The target is a single-stranded DNA binding protein from Acrochaetiaceae.

Target sequence: MNFCFLTAQIATWPEKYISKKGKLFTHFFIRVPNPKKGNPFFYIHASARQETALQLINWYARGDYILLEGHLRLNMSANRNYHLELNILRESPLVLEL

Starting antibody Fv, numbered sequentially along each chain: VH: EVKLVESGPELKKPGETVKISCKASGFTDTDDIVNWVKQAPGKGLKWMGWIYEVFAHPTYADDFKGRFAFSLETSASTAYLQINNLKNEDTATYFCARITREDNPMKYWGQGTTLTVSS VL: DIVMTQAPATLSVTPGDRVSLSCRASQSIGNYLYWYQQKSHESPRLLLKYATTLQSGIPSRFSGSGSGSDFTLTINSVEPEDVGMYYCQNGRTATLTFGGGTKLEIK

None of these binders has been made or tested; all structures and binding effects are predictions.

## Variant 1

Against the reference, meaning the best design so far, heavy W50M/T59D/R101W with light A94Y loses on predicted affinity. Heavy T59 hydrogen-bonds to target E15, whereas aspartate sets a negative charge beside that glutamate, a plausible penalty. Heavy W101 lies against target R31 but gives up the arginine's contacts with target P40 and F41. The other edited positions keep their partners, and no single edit can be blamed.

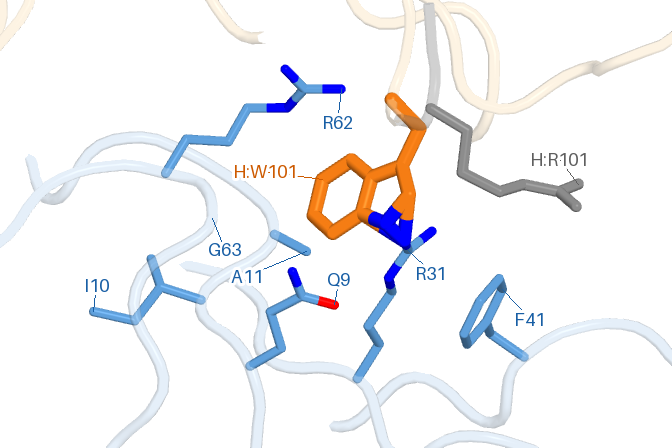
Heavy R101W is shown with the old side chain gray, the new one orange, and target residues, including R31, F41 and R62, blue. Here and below, any dashes link polar atoms that lie close in one sampled model; only those that persist from model to model count as bonds in the text.

## Variant 2

Once heavy F55P is made, the binder is expected to grip the target about as tightly as the reference does. Phenylalanine touches target F29 and Y43, while proline reaches only F29, suggesting that this contact with Y43 is dispensable. The edit is not kept.

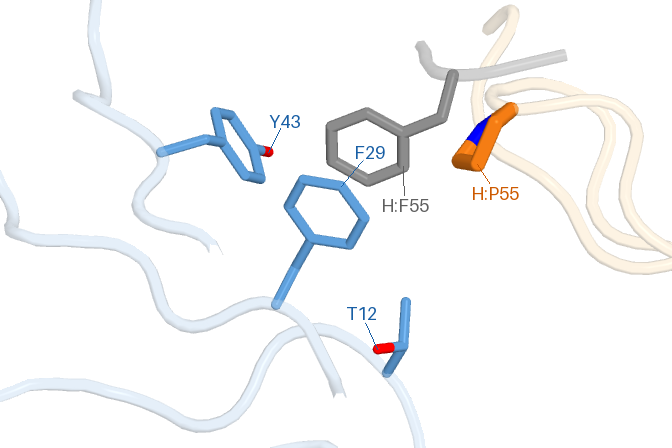
Heavy F55P is shown beside target T12, F29 and Y43.

## Variant 3

Heavy F55P/R101K with light R92N/T93I is predicted to engage the target far less strongly than the reference. No reliable binding arrangement emerges, so the new contacts are unknown. Since heavy F55P alone is tolerated, suspicion falls on the other edits, including removal of light R92, which hydrogen-bonds to the backbone of target N58 and W59.

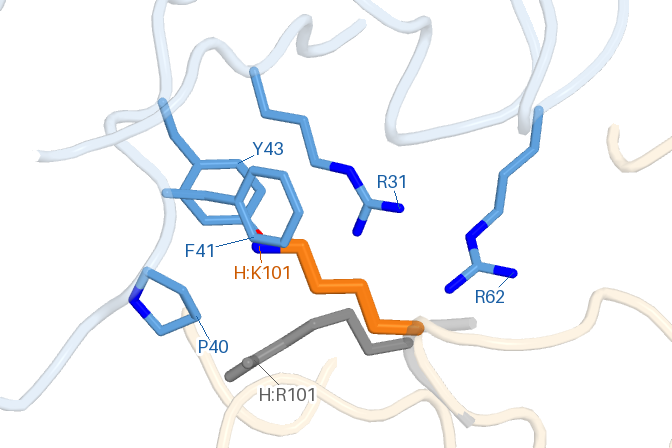
Heavy R101K is overlaid on the reference pose near target R31, P40 and F41.

## Variant 4

Against the reference, heavy W50V/I99E/D103W with light Y32F loses heavily on computed affinity, and its placement is uncertain. Valine removes a large ring from beside target W13, and phenylalanine lacks the hydroxyl that lets light Y32 bond to target D64. Either loss could contribute.

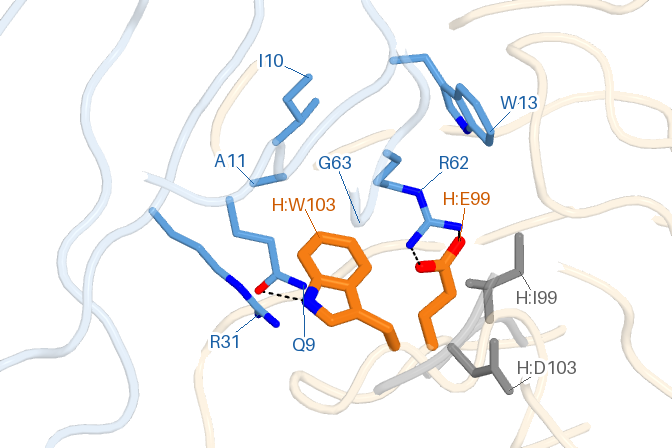
Heavy I99E/D103W is shown with target W13, R31 and R62.

## Variant 5

With heavy Y52W/I99L/E102D and light G91R in place, the modelled grip is tighter than the reference's. Heavy Y52 touches target T12 and bonds to the backbone of W13; tryptophan trades that bond for broad contact with target A11, T12, F29 and Y43. Its larger ring probably suits this partly aromatic patch. Heavy L99 rests against target W13, which isoleucine only grazes. Heavy D102 has no lasting contact, and light R91 keeps the glycine's backbone bond to target W13. All four edits carry forward as the new reference, their separate contributions unresolved.

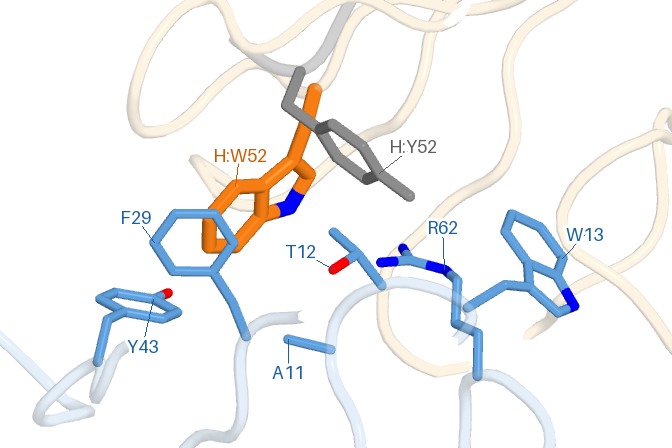
Heavy Y52W is shown among target A11, T12, F29 and Y43.

## Variant 6

Heavy R101L with light Y32Q/R92H/T93V is expected to engage the target much more weakly than the reference. Light Q32 loses the tyrosine's contacts with target A61 and D64. Light R92 now bonds to the backbone of target I57, N58 and Y60, but the shorter histidine reaches only N58. Heavy L101 finds new neighbors in target Q9, A11 and R62, which apparently cannot offset the losses.

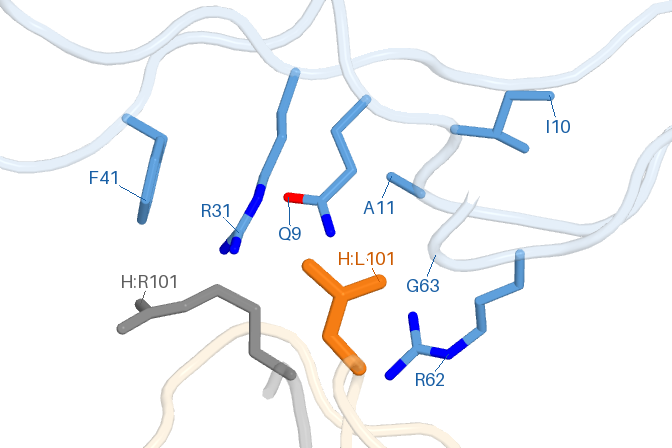
Heavy R101L is shown near target Q9, A11, R31 and R62.

## Variant 7

Against the reference, heavy W52Y loses by a wide margin on predicted affinity. Tyrosine keeps contact with target T12 but leaves A11, F29 and Y43, and heavy H57 and T59 lose their hydrogen bonds to target E15. This lone reversal isolates the value of the tryptophan, which may both cover the patch and steady its own loop.

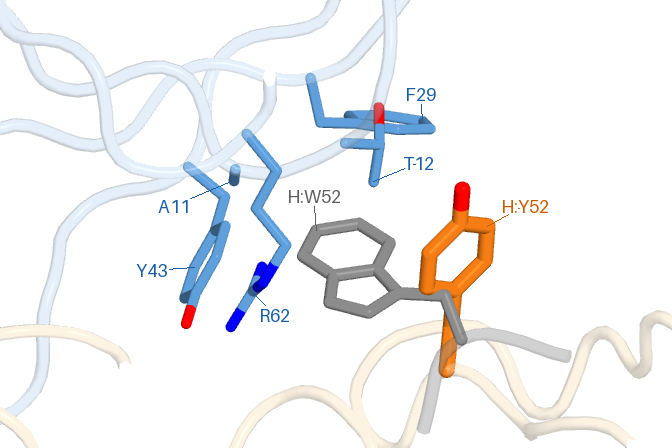
Heavy W52Y is shown against target A11, T12, F29 and Y43.

## Variant 8

Once heavy H57R/L99Y and light R91K/T93P are made, the predicted grip is far looser than the reference's. The edits replace a histidine bonded to target E15, enlarge a side chain beside target W13 and put a restrictive proline into a contact loop. The modelled complex is too uncertain to show which matters.

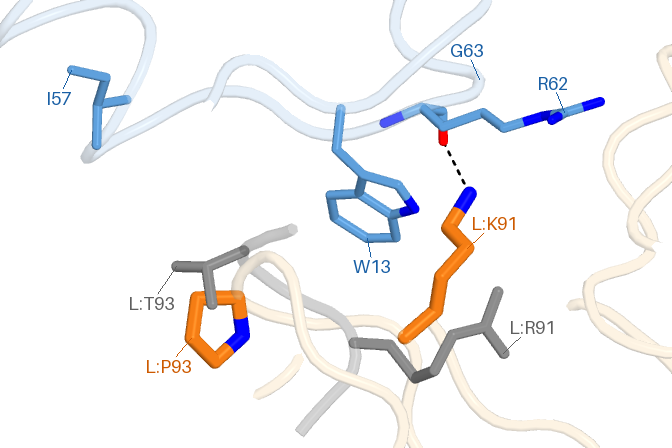
Light R91K/T93P is shown near target W13 and I57.

## Variant 9

Heavy W52Y/H57Y with light A51V/A94S is computed to engage the target far less strongly than the reference. Heavy Y52 reaches target F29 and Y43 this time but still misses A11. Heavy positions 57 and 59 again lose their bonds to target E15, although light S94 gains one, and light V51 stays clear of the target. Removing heavy W52 could explain the result, given its effect alone.

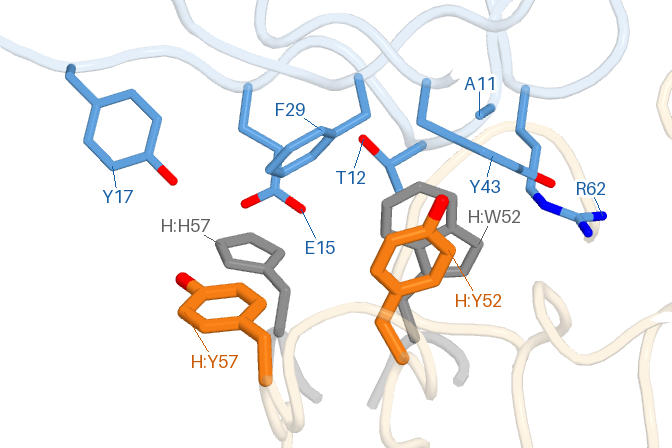
Heavy W52Y/H57Y is shown with target T12, E15, F29 and Y43.

## Variant 10

Against the reference, heavy I33D/L99M with light R92Y/A94L falls far behind on predicted affinity and finds no dependable fit. Possible causes are the charge replacing heavy I33, which lies against target W13 and R62, and the loss of light R92's bonds to the target backbone.

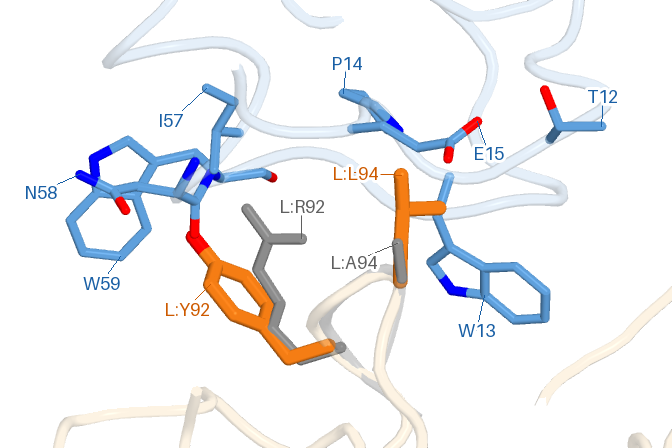
Light R92Y/A94L is overlaid on the reference pose near target W13, E15, N58 and W59.

## Variant 11

Once light R91G is made, the binder is predicted to grip more tightly than the reference. The hydrogen bond from this position to target W13 uses the binder's backbone, so glycine preserves it. Elsewhere, heavy D102 gains a salt bridge with target R31, and heavy H57 settles against target E15. Shedding a bulky side chain may let the antibody seat better, even though heavy R101 approaches the like charge of target R31. This variant becomes the reference.

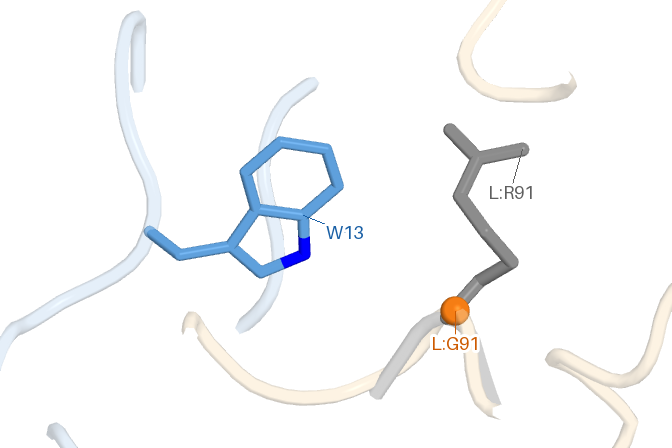
Light R91G is shown beside target W13.

## Variant 12

Heavy T100L is expected to engage the target about as strongly as the reference. Both residues bond to target R62 through their backbone, which probably explains why the side chain matters little. Threonine stays.

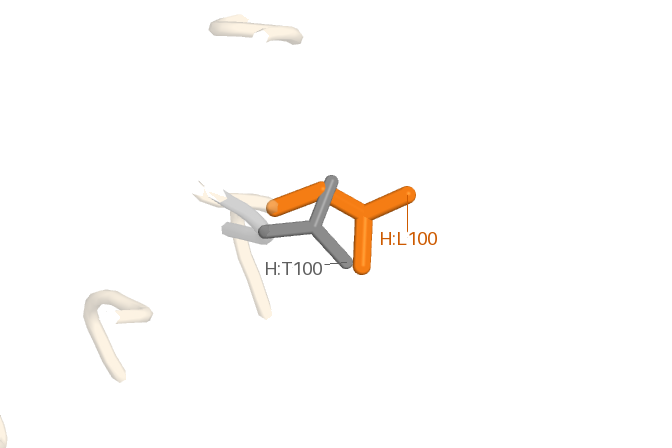
Heavy T100L is shown with no target residue near enough to draw.

## Variant 13

Against the reference, heavy D32E/T59N/T100S with light L96V loses on modelled affinity. Heavy N59 drops the hydrogen bond to target E15, and the shorter light V96 no longer reaches target W13. These are the likelier causes, since heavy S100 keeps its backbone bond and heavy D32 has little contact to lose.

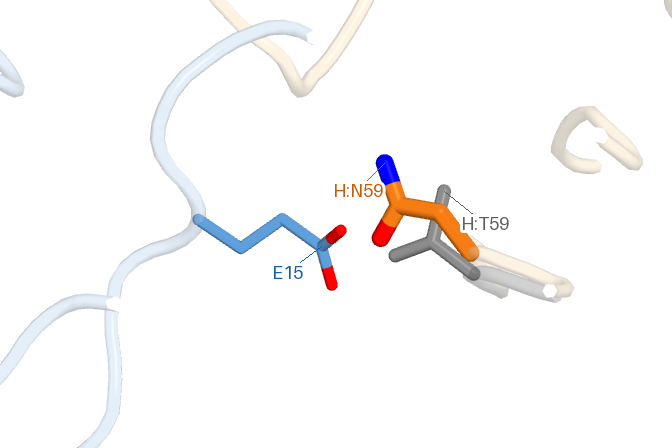
Heavy T59N is shown beside target E15.

## Variant 14

With heavy W50G/P58N and light Y32E/T93D, the expected grip is far looser than the reference's. The binder cannot be placed reliably, leaving only the old contacts as clues. Glycine removes the ring lying on target T12 and W13, while glutamate at light position 32 may repel target D64.

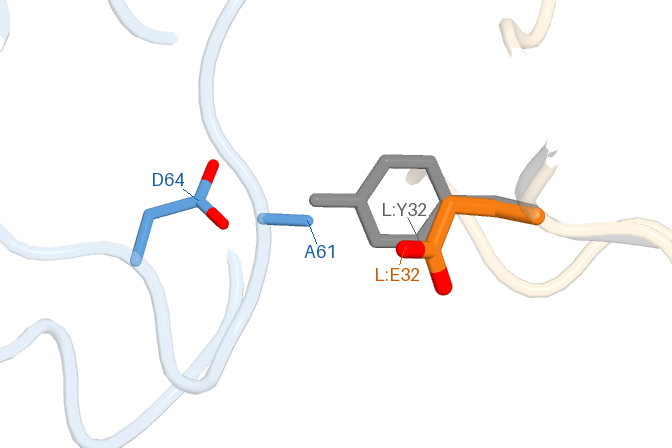
Light Y32E is overlaid on the reference pose beside target A61 and D64.

## Variant 15

Heavy L99D/N104Y with light R92Y/T93S is predicted to engage the target much more weakly than the reference, with no trustworthy structure for the complex. Aspartate is probably a poor substitute for leucine against target W13. The tyrosines may also disrupt the hydrogen bonds from heavy N104 to target R62 and from light R92 to target N58 and W59.

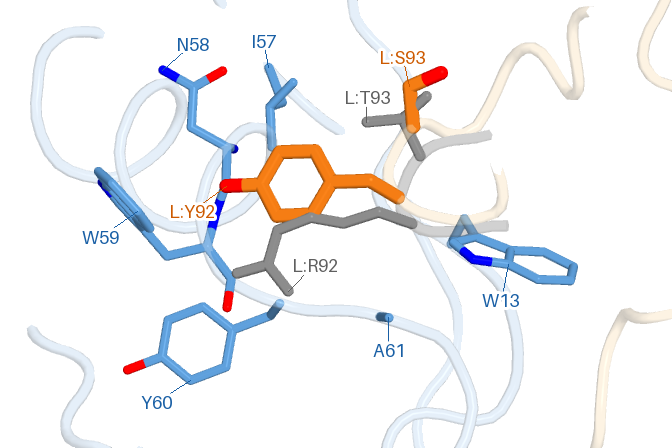
Light R92Y/T93S is overlaid on the reference pose near target W13, N58 and W59.

## Variant 16

Against the reference, heavy L99W loses on predicted affinity. Tryptophan still touches target W13 and gains a backbone bond to target R62, but heavy T100 loses its own. Heavy D102 also loses its salt bridge, and heavy N104 leaves target W13. The larger ring seems to disturb the rest of its loop.

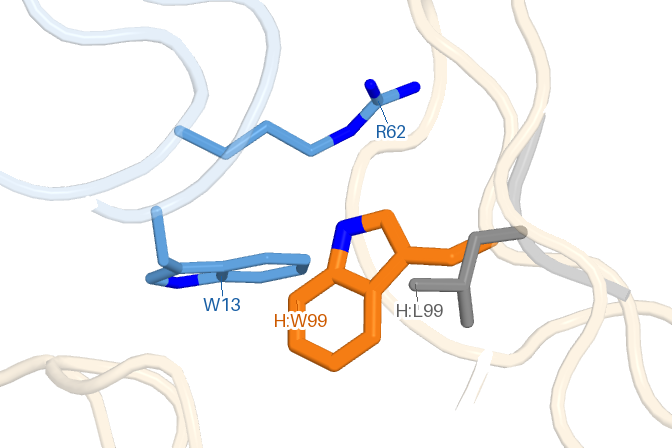
Heavy L99W is shown with target W13 and R62.

## The final design

The best design is variant 11, predicted to bind far better than the start, with a confidently modelled interface. Light position 91 has returned to glycine, leaving the net edits heavy Y52W/I99L/E102D.

Final sequence: VH: EVKLVESGPELKKPGETVKISCKASGFTDTDDIVNWVKQAPGKGLKWMGWIWEVFAHPTYADDFKGRFAFSLETSASTAYLQINNLKNEDTATYFCARLTRDDNPMKYWGQGTTLTVSS VL: DIVMTQAPATLSVTPGDRVSLSCRASQSIGNYLYWYQQKSHESPRLLLKYATTLQSGIPSRFSGSGSGSDFTLTINSVEPEDVGMYYCQNGRTATLTFGGGTKLEIK

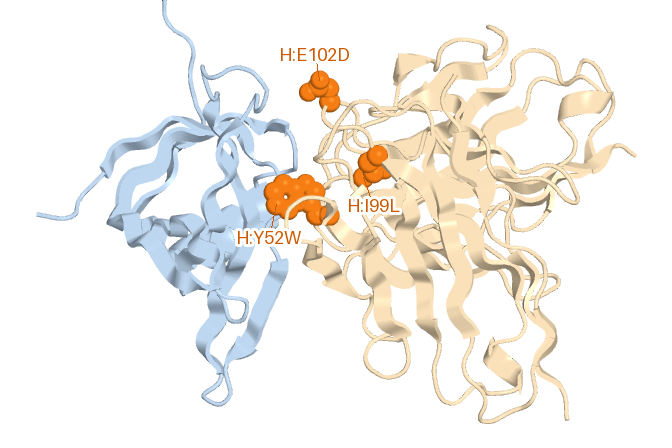
The whole final complex is shown with the target pale blue, the binder pale orange and the side chains of heavy Y52W/I99L/E102D as orange spheres.

The predictions most clearly favor tryptophan at heavy 52, spanning target A11, T12, F29 and Y43. Beside target W13, they prefer a medium hydrophobic side chain at heavy 99, leucine over tryptophan, and glycine over arginine at light 91. Heavy 55 tolerates proline, and heavy 100 tolerates leucine.

Other preferences rest on contacts and combined edits, so they are less certain. Hydrophobic heavy I33, heavy W50 and light L96 surround target W13. Polar heavy H57 and T59 bond to target E15, heavy N104 to target R62, and light Y32 to target D64. Acidic heavy D31 and D102 pair with target R31, while the long light R92 reaches the target backbone at N58 and W59. The predictions favor keeping these partners, and avoiding acidic side chains near target E15, D64 or W13, as well as edits that shrink the hydrophobic cover around W13.